# Design review: a minibinder against Maricaulis chorismate mutase

The site on this target, a chorismate mutase from Maricaulis, posed a problem of mixed chemistry. Its helices presented leucine, isoleucine, valine and proline among acids and arginines, so a binder had to cover nonpolar surface while accommodating the charges beside it.

Target sequence: MTRSPLDRVRQEIDTVDAALVSLLARRHRLVTRAARLKSSSNLAVVDANRQEAVLSNARRSAELHGLAIDLIDRIWPEMIDFWVTYQNSLSDQSGMLPPASGTRLNQLVQPQEPHH

Starting binder, 72 residues: SFTREQLKQIFKKLAKMNEDYKKKGKLSELPAINAENKLKRLQRVLEGDGDNQDAIEIIERILDLWERYVKQ

A model of the two together, with the target as the first chain:
Amino acid sequence: MTRSPLDRVRQEIDTVDAALVSLLARRHRLVTRAARLKSSSNLAVVDANRQEAVLSNARRSAELHGLAIDLIDRIWPEMIDFWVTYQNSLSDQSGMLPPASGTRLNQLVQPQEPHH
Amino acid sequence: SFTREQLKQIFKKLAKMNEDYKKKGKLSELPAINAENKLKRLQRVLEGDGDNQDAIEIIERILDLWERYVKQ
Repeated sequence: MTRSPLDRVRQEIDTVDAALVSLLARRHRLVTRAARLKSSSNLAVVDANRQEAVLSNARRSAELHGLAIDLIDRIWPEMIDFWVTYQNSLSDQSGMLPPASGTRLNQLVQPQEPHH
Repeated sequence: SFTREQLKQIFKKLAKMNEDYKKKGKLSELPAINAENKLKRLQRVLEGDGDNQDAIEIIERILDLWERYVKQ
């Protein structure tokens, strides 16, 4: 039973969100397939020109649909970096130890003040 | 472990490094936006009530991002 106009809008949002997740899953499969093709063709895993084109295309699509460009700039960089990181974690976790905890951060700090 | 003051020093250095990478053309627009978003979140954690481990994790993500994307 539908109760209120707000509840109906929320139901529509839930339906849209499910569709968004389905599209992300499809995108994941396509990106994974592209990674396999790059591997079999001896191409670089990271393609900066392609990534910039993806961002440019998303911005253009947002303009076409009246969606704020700022939303694209908040979502697409994280999404692309996530998939790069995810693909790397699947293909190569062979035995590599990270540096000792905080090693990179230690290079960034100045010596702690000895005492005041 | 790192003190809050050390993490703030790291934040200032990271912000400067990110600007230098952008100015020298060593970082494309997409990863530059990503790094800037992470720097803004790091600043909010350090100025707010986030714990130091949260800040450390964000710093690690910025460093990982640069390792992947900063041109040699």

Each variant was compared with its parent sequence, the best design up to that point. All structures and changes in binding were predicted by computation, and none was confirmed by measurement.

## Nonpolar contacts and their neighbors

The first variant combined L14E and L63A. Binder L14, in helix 1, grazed target L108, while binder L63, in helix 3, rested against target R104 and L108. With both substitutions in place, the binder was predicted to bind worse. It could not be placed reliably on the target. Lost nonpolar bulk was a possible cause, at either position.

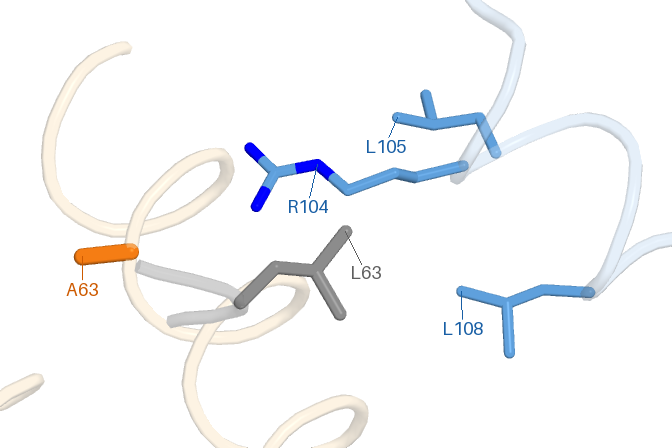
L63A overlaid on the parent pose, with the old side chain gray, the new one orange, and target R104, L105 and L108 blue. In every panel, a dashed line is a polar contact in that particular model; a bond that most other predictions lack is treated as absent in the text.

L30K and I33R changed helix 2, where L30 lay against target Q51, L55, P77 and I80, and I33 against target D73 and P77. The prediction for this pair was a setback. No dependable pose emerged, but two positive charges probably suited this partly nonpolar surface poorly.

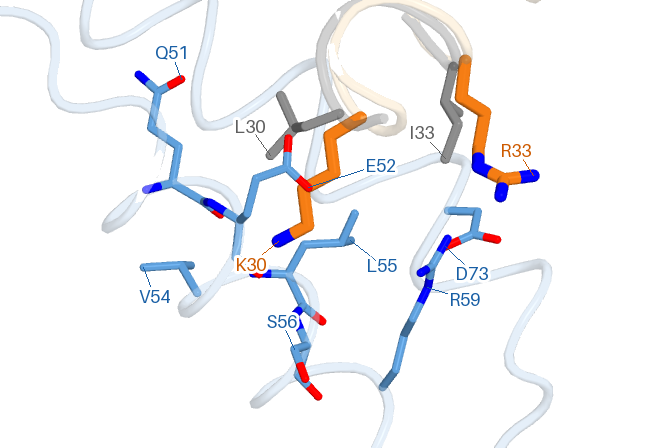
L30K and I33R overlaid on the parent pose, near target Q51, E52, L55, R59 and D73.

I56D replaced a helix 3 isoleucine that touched target L105. Following this substitution, predicted binding was essentially unaltered, and the parent sequence was kept. The variant's placement was uncertain, so this was only weak evidence that the contact was dispensable.

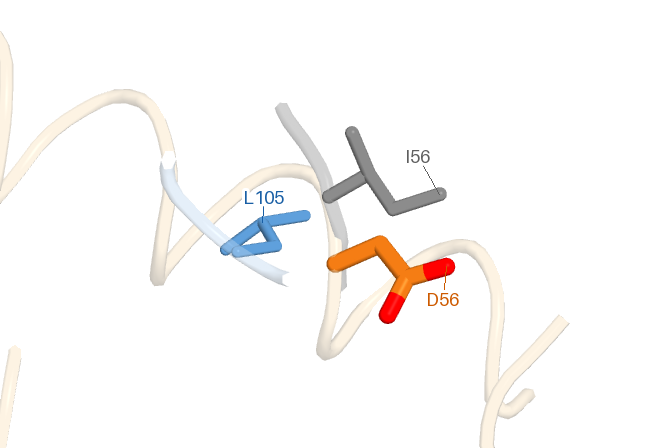
I56D beside target L105.

K38P and Y69F altered a lysine salt-bridged to target E78 and a tyrosine lying against target V46 and Q51. Relative to the parent sequence, they made a poorer predicted binder. The complex could not be modelled with confidence. Proline may have distorted helix 2 besides removing the charge, although the missing tyrosine hydroxyl could also have mattered.

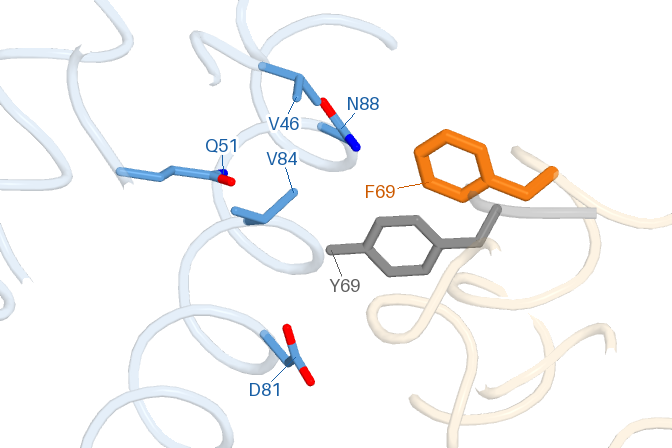
Y69F with target V46, Q51, D81, V84 and N88.

## Helix 2 and the surface around target P77

L30W came alone. Besides touching target Q51, L55, P77 and I80, the leucine made a backbone hydrogen bond to target E52. With L30W in place, the binder was expected to bind better, and this variant became the parent sequence. Tryptophan kept the backbone bond, hydrogen-bonded to target Q51 and extended its packing to target E52 and D81. Binder Y69 left target V46 for D81 and V84, hydrogen-bonding to the aspartate, while binder R68 lost its hydrogen bond to target T85. The indole, a broad ring with a polar NH, probably matched this mixed surface more fully.

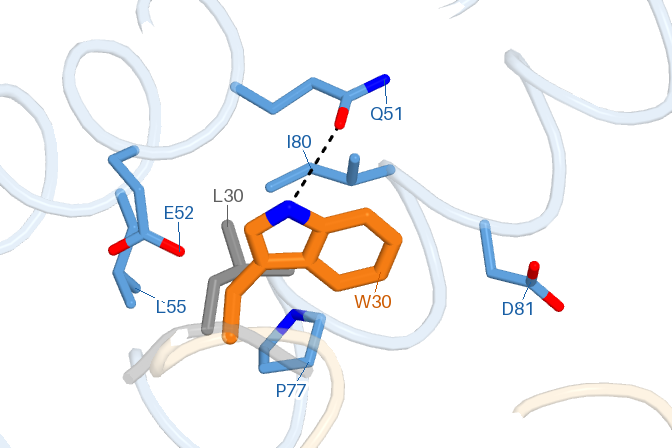
L30W among target Q51, E52, L55, P77, I80 and D81.

I33L and N34L followed. Binder I33 touched target D73 and P77, and binder N34 leaned on that proline and hydrogen-bonded to its backbone. The computed result was a large improvement, and both substitutions were carried forward. L33 kept the same partners, while L34 gave up the hydrogen bond and lay across target P77, E78 and D81. Binder L65 lost contact with D81. Wider nonpolar coverage around the proline was a plausible explanation, but neither substitution was tested alone.

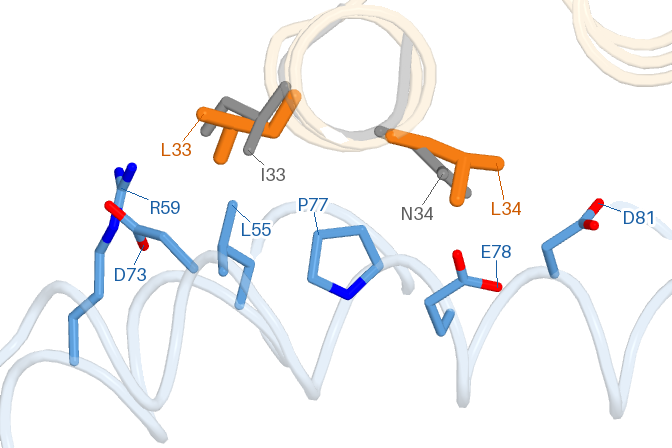
I33L and N34L with target D73, P77, E78 and D81.

L34F changed that new leucine, and N37Q lengthened an asparagine hydrogen-bonded to the backbone of target D73. Following these substitutions, predicted binding was sharply reduced. Both positions kept their partners, and binder Y69 regained target V46, but binder W30, L33 and R68 lost contact with target L55, P77 and T85, respectively. The larger side chains may have pushed their neighbors off the surface.

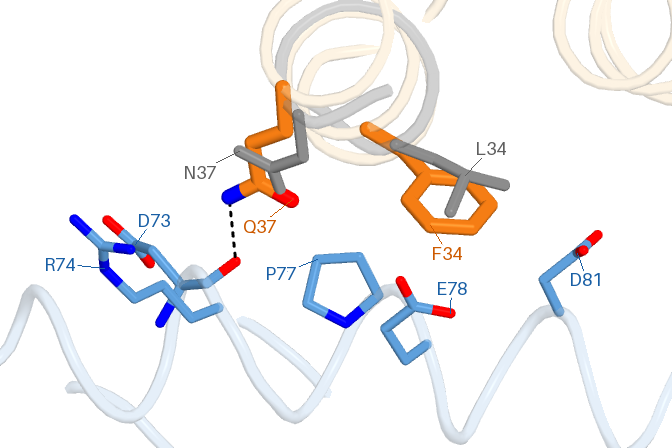
L34F and N37Q with target D73, R74, P77, E78 and D81.

## Helix 3 and target R104

L14I and L63R revisited the leucine that grazed target L108 and the one that rested on target R104 and L108. Compared with the parent sequence, the variant was a poorer binder in the prediction. I14 stayed marginal, R63 only brushed target T103 and L105, and binder I56 left L105. Binder D64 also lost its salt bridge to target R104, suggesting that a second arginine disturbed the charge pairing there.

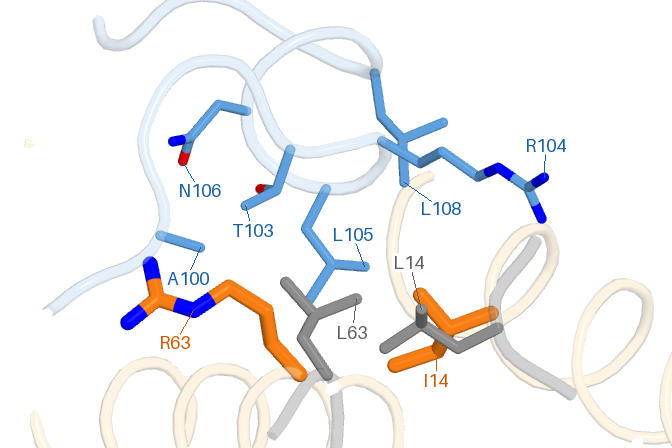
L63R and L14I near target T103, R104, L105 and L108.

L33W enlarged the residue on target D73 and P77, while L63V shortened the one on target R104 and L108. Together they amounted to a large predicted setback. Without a trustworthy pose, crowding at binder position 33 could not be distinguished from lost packing at 63.

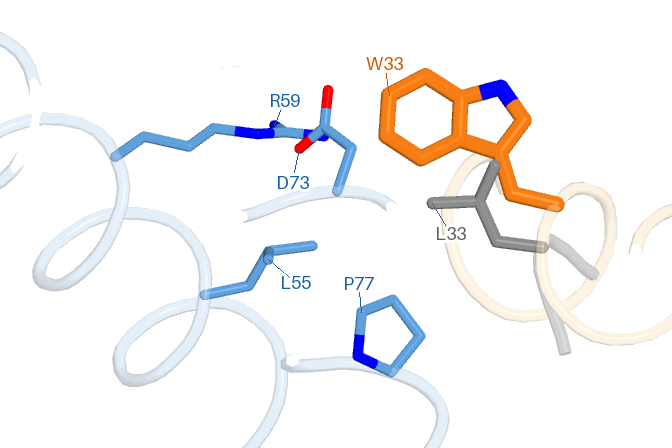
L33W with target L55, R59, D73 and P77.

L63F replaced the same helix 3 leucine, and R68Y replaced an arginine that paired with target D81 and touched T85. Following the two substitutions, modelled binding fell steeply. F63 contacted target R104, L105 and L108, Y68 reached target V84 and hydrogen-bonded to N88, and binder E60 gained a salt bridge to target R104. Losing the D81 salt bridge may have outweighed these gains, though the phenylalanine could have contributed.

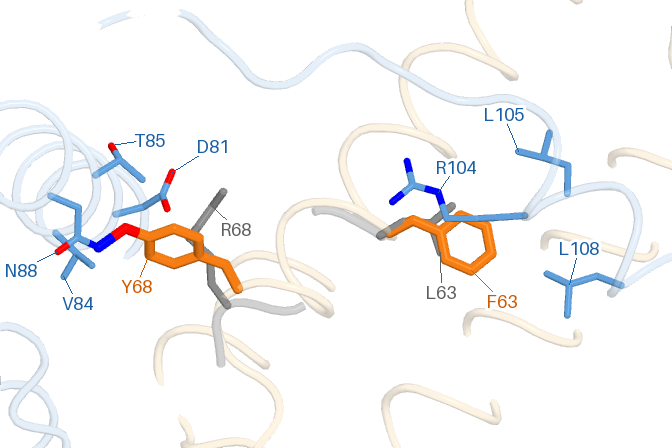
R68Y and L63F with target D81, V84, N88, R104, L105 and L108.

## The charged edge at target R59

Q6N shortened a helix 1 glutamine lying against target V109, and L33K put a charge on the residue covering target D73 and P77. Relative to the parent sequence, the pair gave a weaker predicted binder. N6 scarcely reached V109. K33 kept its packing but sat near target R59, and binder R61 came close to target R104. Both repulsion and the shorter reach were plausible costs.

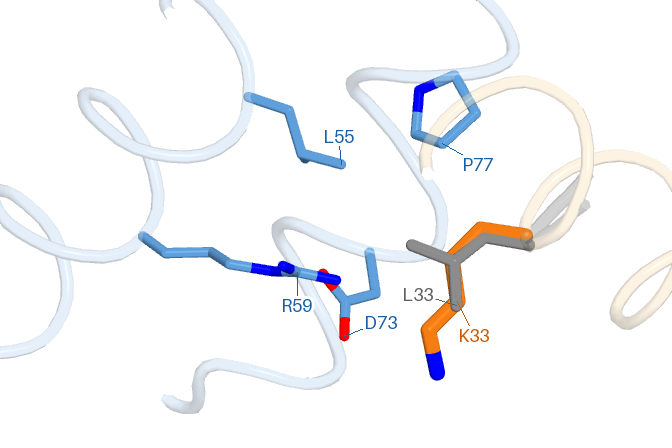
L33K with target L55, R59, D73 and P77.

E29D came with L33R, at that same leucine. Binder E29 formed a salt bridge with target R59 and a backbone hydrogen bond to target E52, whose like charge lay nearby. With these substitutions in place, the binder was predicted to bind far worse. D29 kept only the salt bridge, and R33 paired with target D73 but approached target R59. Target E52 lost its contact with binder S28 and its bond to the W30 backbone, though another hydrogen bond to W30 appeared. Repulsion and a disturbed fit around E52 probably outweighed the new ion pair.

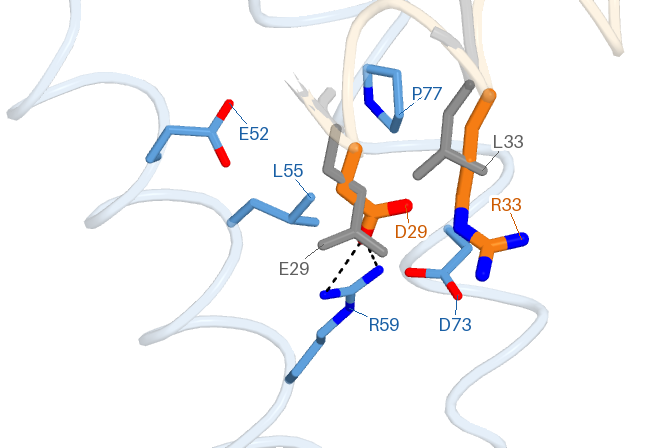
L33R and E29D with target E52, L55, R59, D73 and P77.

## Helix 1 and contacts across the binding face

L14R changed the leucine at the fringe of target L108, and E67Q neutralized a glutamate salt-bridged to target R104. The computed outcome was a setback. R14 remained peripheral, Q67 hydrogen-bonded to target T103 instead, and binder I10 and K13 lost their hold on target L108. Either the missing ion pair or the loosened helix 1 could have been responsible.

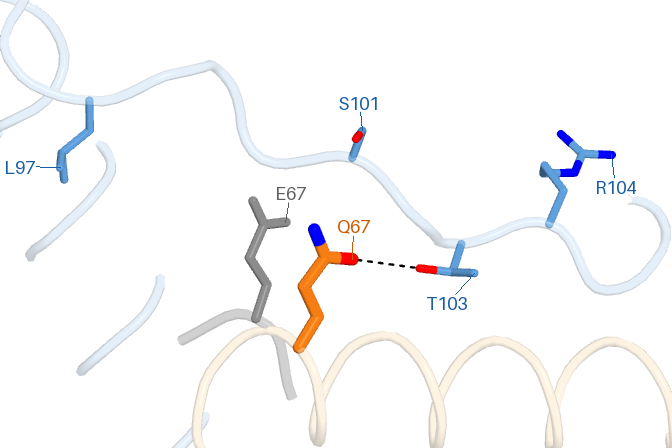
E67Q with target L97, S101, T103 and R104.

N18Q altered a residue with no persistent target contact, while W30L reverted the tryptophan spanning target Q51, E52, L55, P77, I80 and D81. Following this pair, predicted binding was greatly reduced. Q18 found no stable partner, L30 lacked the Q51 hydrogen bond and D81 contact, and binder Y69 stopped packing against target D81 and V84. The earlier single substitution pointed to loss of the tryptophan as the likely cause.

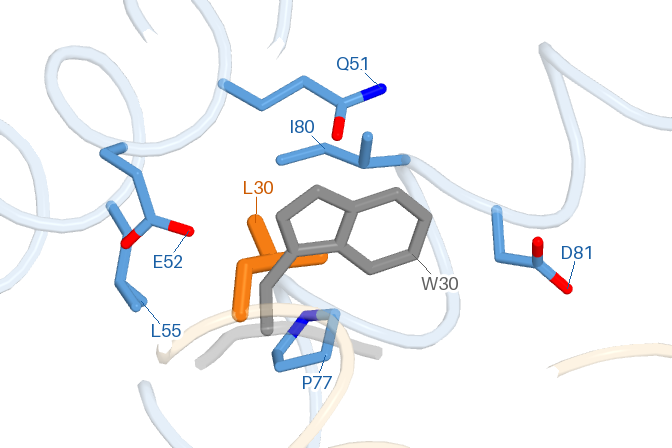
W30L among target Q51, E52, L55, P77, I80 and D81.

M17Q and I56W replaced a methionine that skimmed target L108 and the isoleucine on target L105. Against the parent sequence, this variant was expected to be a poorer binder. Neither new residue engaged the target consistently, and binder F2, I59 and L63 lost contact with target N106, L105 and R104, respectively. Since aspartate at 56 had been roughly neutral, tryptophan's bulk or the change at 17 seemed likelier causes than the missing isoleucine.

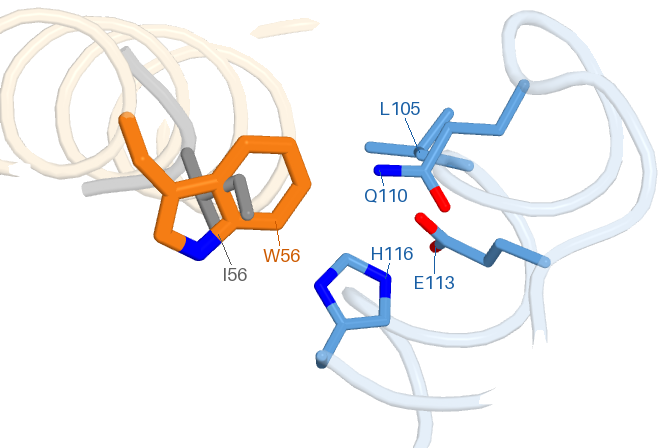
I56W with target L105, Q110, E113 and H116.

K13V and S28L changed a lysine that touched target L108 and hydrogen-bonded to its backbone, and a loop serine resting on target E52. With both in place, the binder was predicted to bind better, and both were retained. V13 lost the hydrogen bond and only grazed L108, while L28 covered target A48 as well as E52. The added loop packing may have helped, but the two effects were not separated.

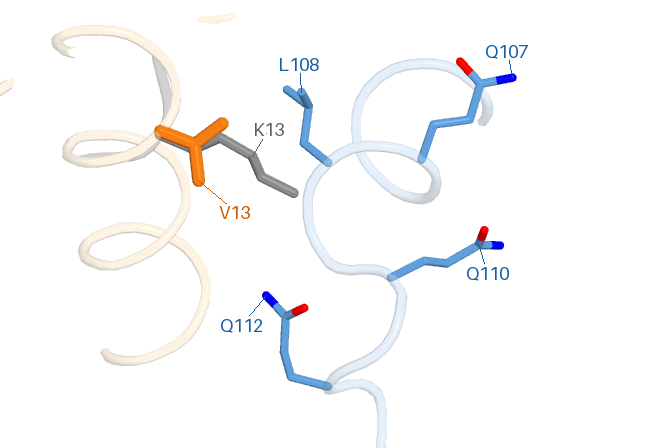
K13V with target Q107, L108, Q110 and Q112.

## The whole interface

The best design carried K13V, S28L, L30W, I33L and N34L. It was predicted to bind far better than the start, with a confidently modelled interface.

Final sequence: SFTREQLKQIFKVLAKMNEDYKKKGKLLEWPALLAENKLKRLQRVLEGDGDNQDAIEIIERILDLWERYVKQ

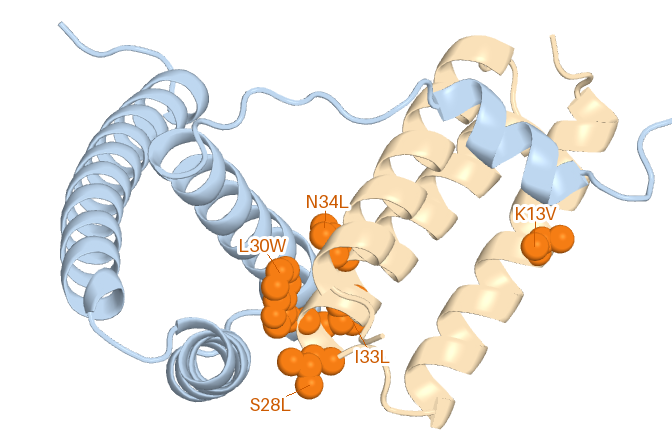
The final complex, with the target pale blue, the binder pale orange and side chains that differ from the start as orange spheres.

The predictions favored a binder whose helix 2 covered the surface around target P77, with tryptophan at position 30 and leucines at 33 and 34. The tryptophan had the clearest support, whereas those leucines were favored as a pair, as were binder V13 and L28. A second nonpolar patch, target L105, L108 and V109, was covered by binder F2, I10, I56, I59 and L63. Around these patches, the favored design kept complementary charges: binder E29 for target R59, binder K38 for target E78, binder R68 for target D81, and binder D64 and E67 for target R104.

The predictions disfavored positive charge at binder positions 30, 33 and 63, aromatic bulk at 33, 34 and 56, proline within helix 2, and every replacement tried for L63. Each of these cautions came from paired substitutions, so none was established for one residue alone.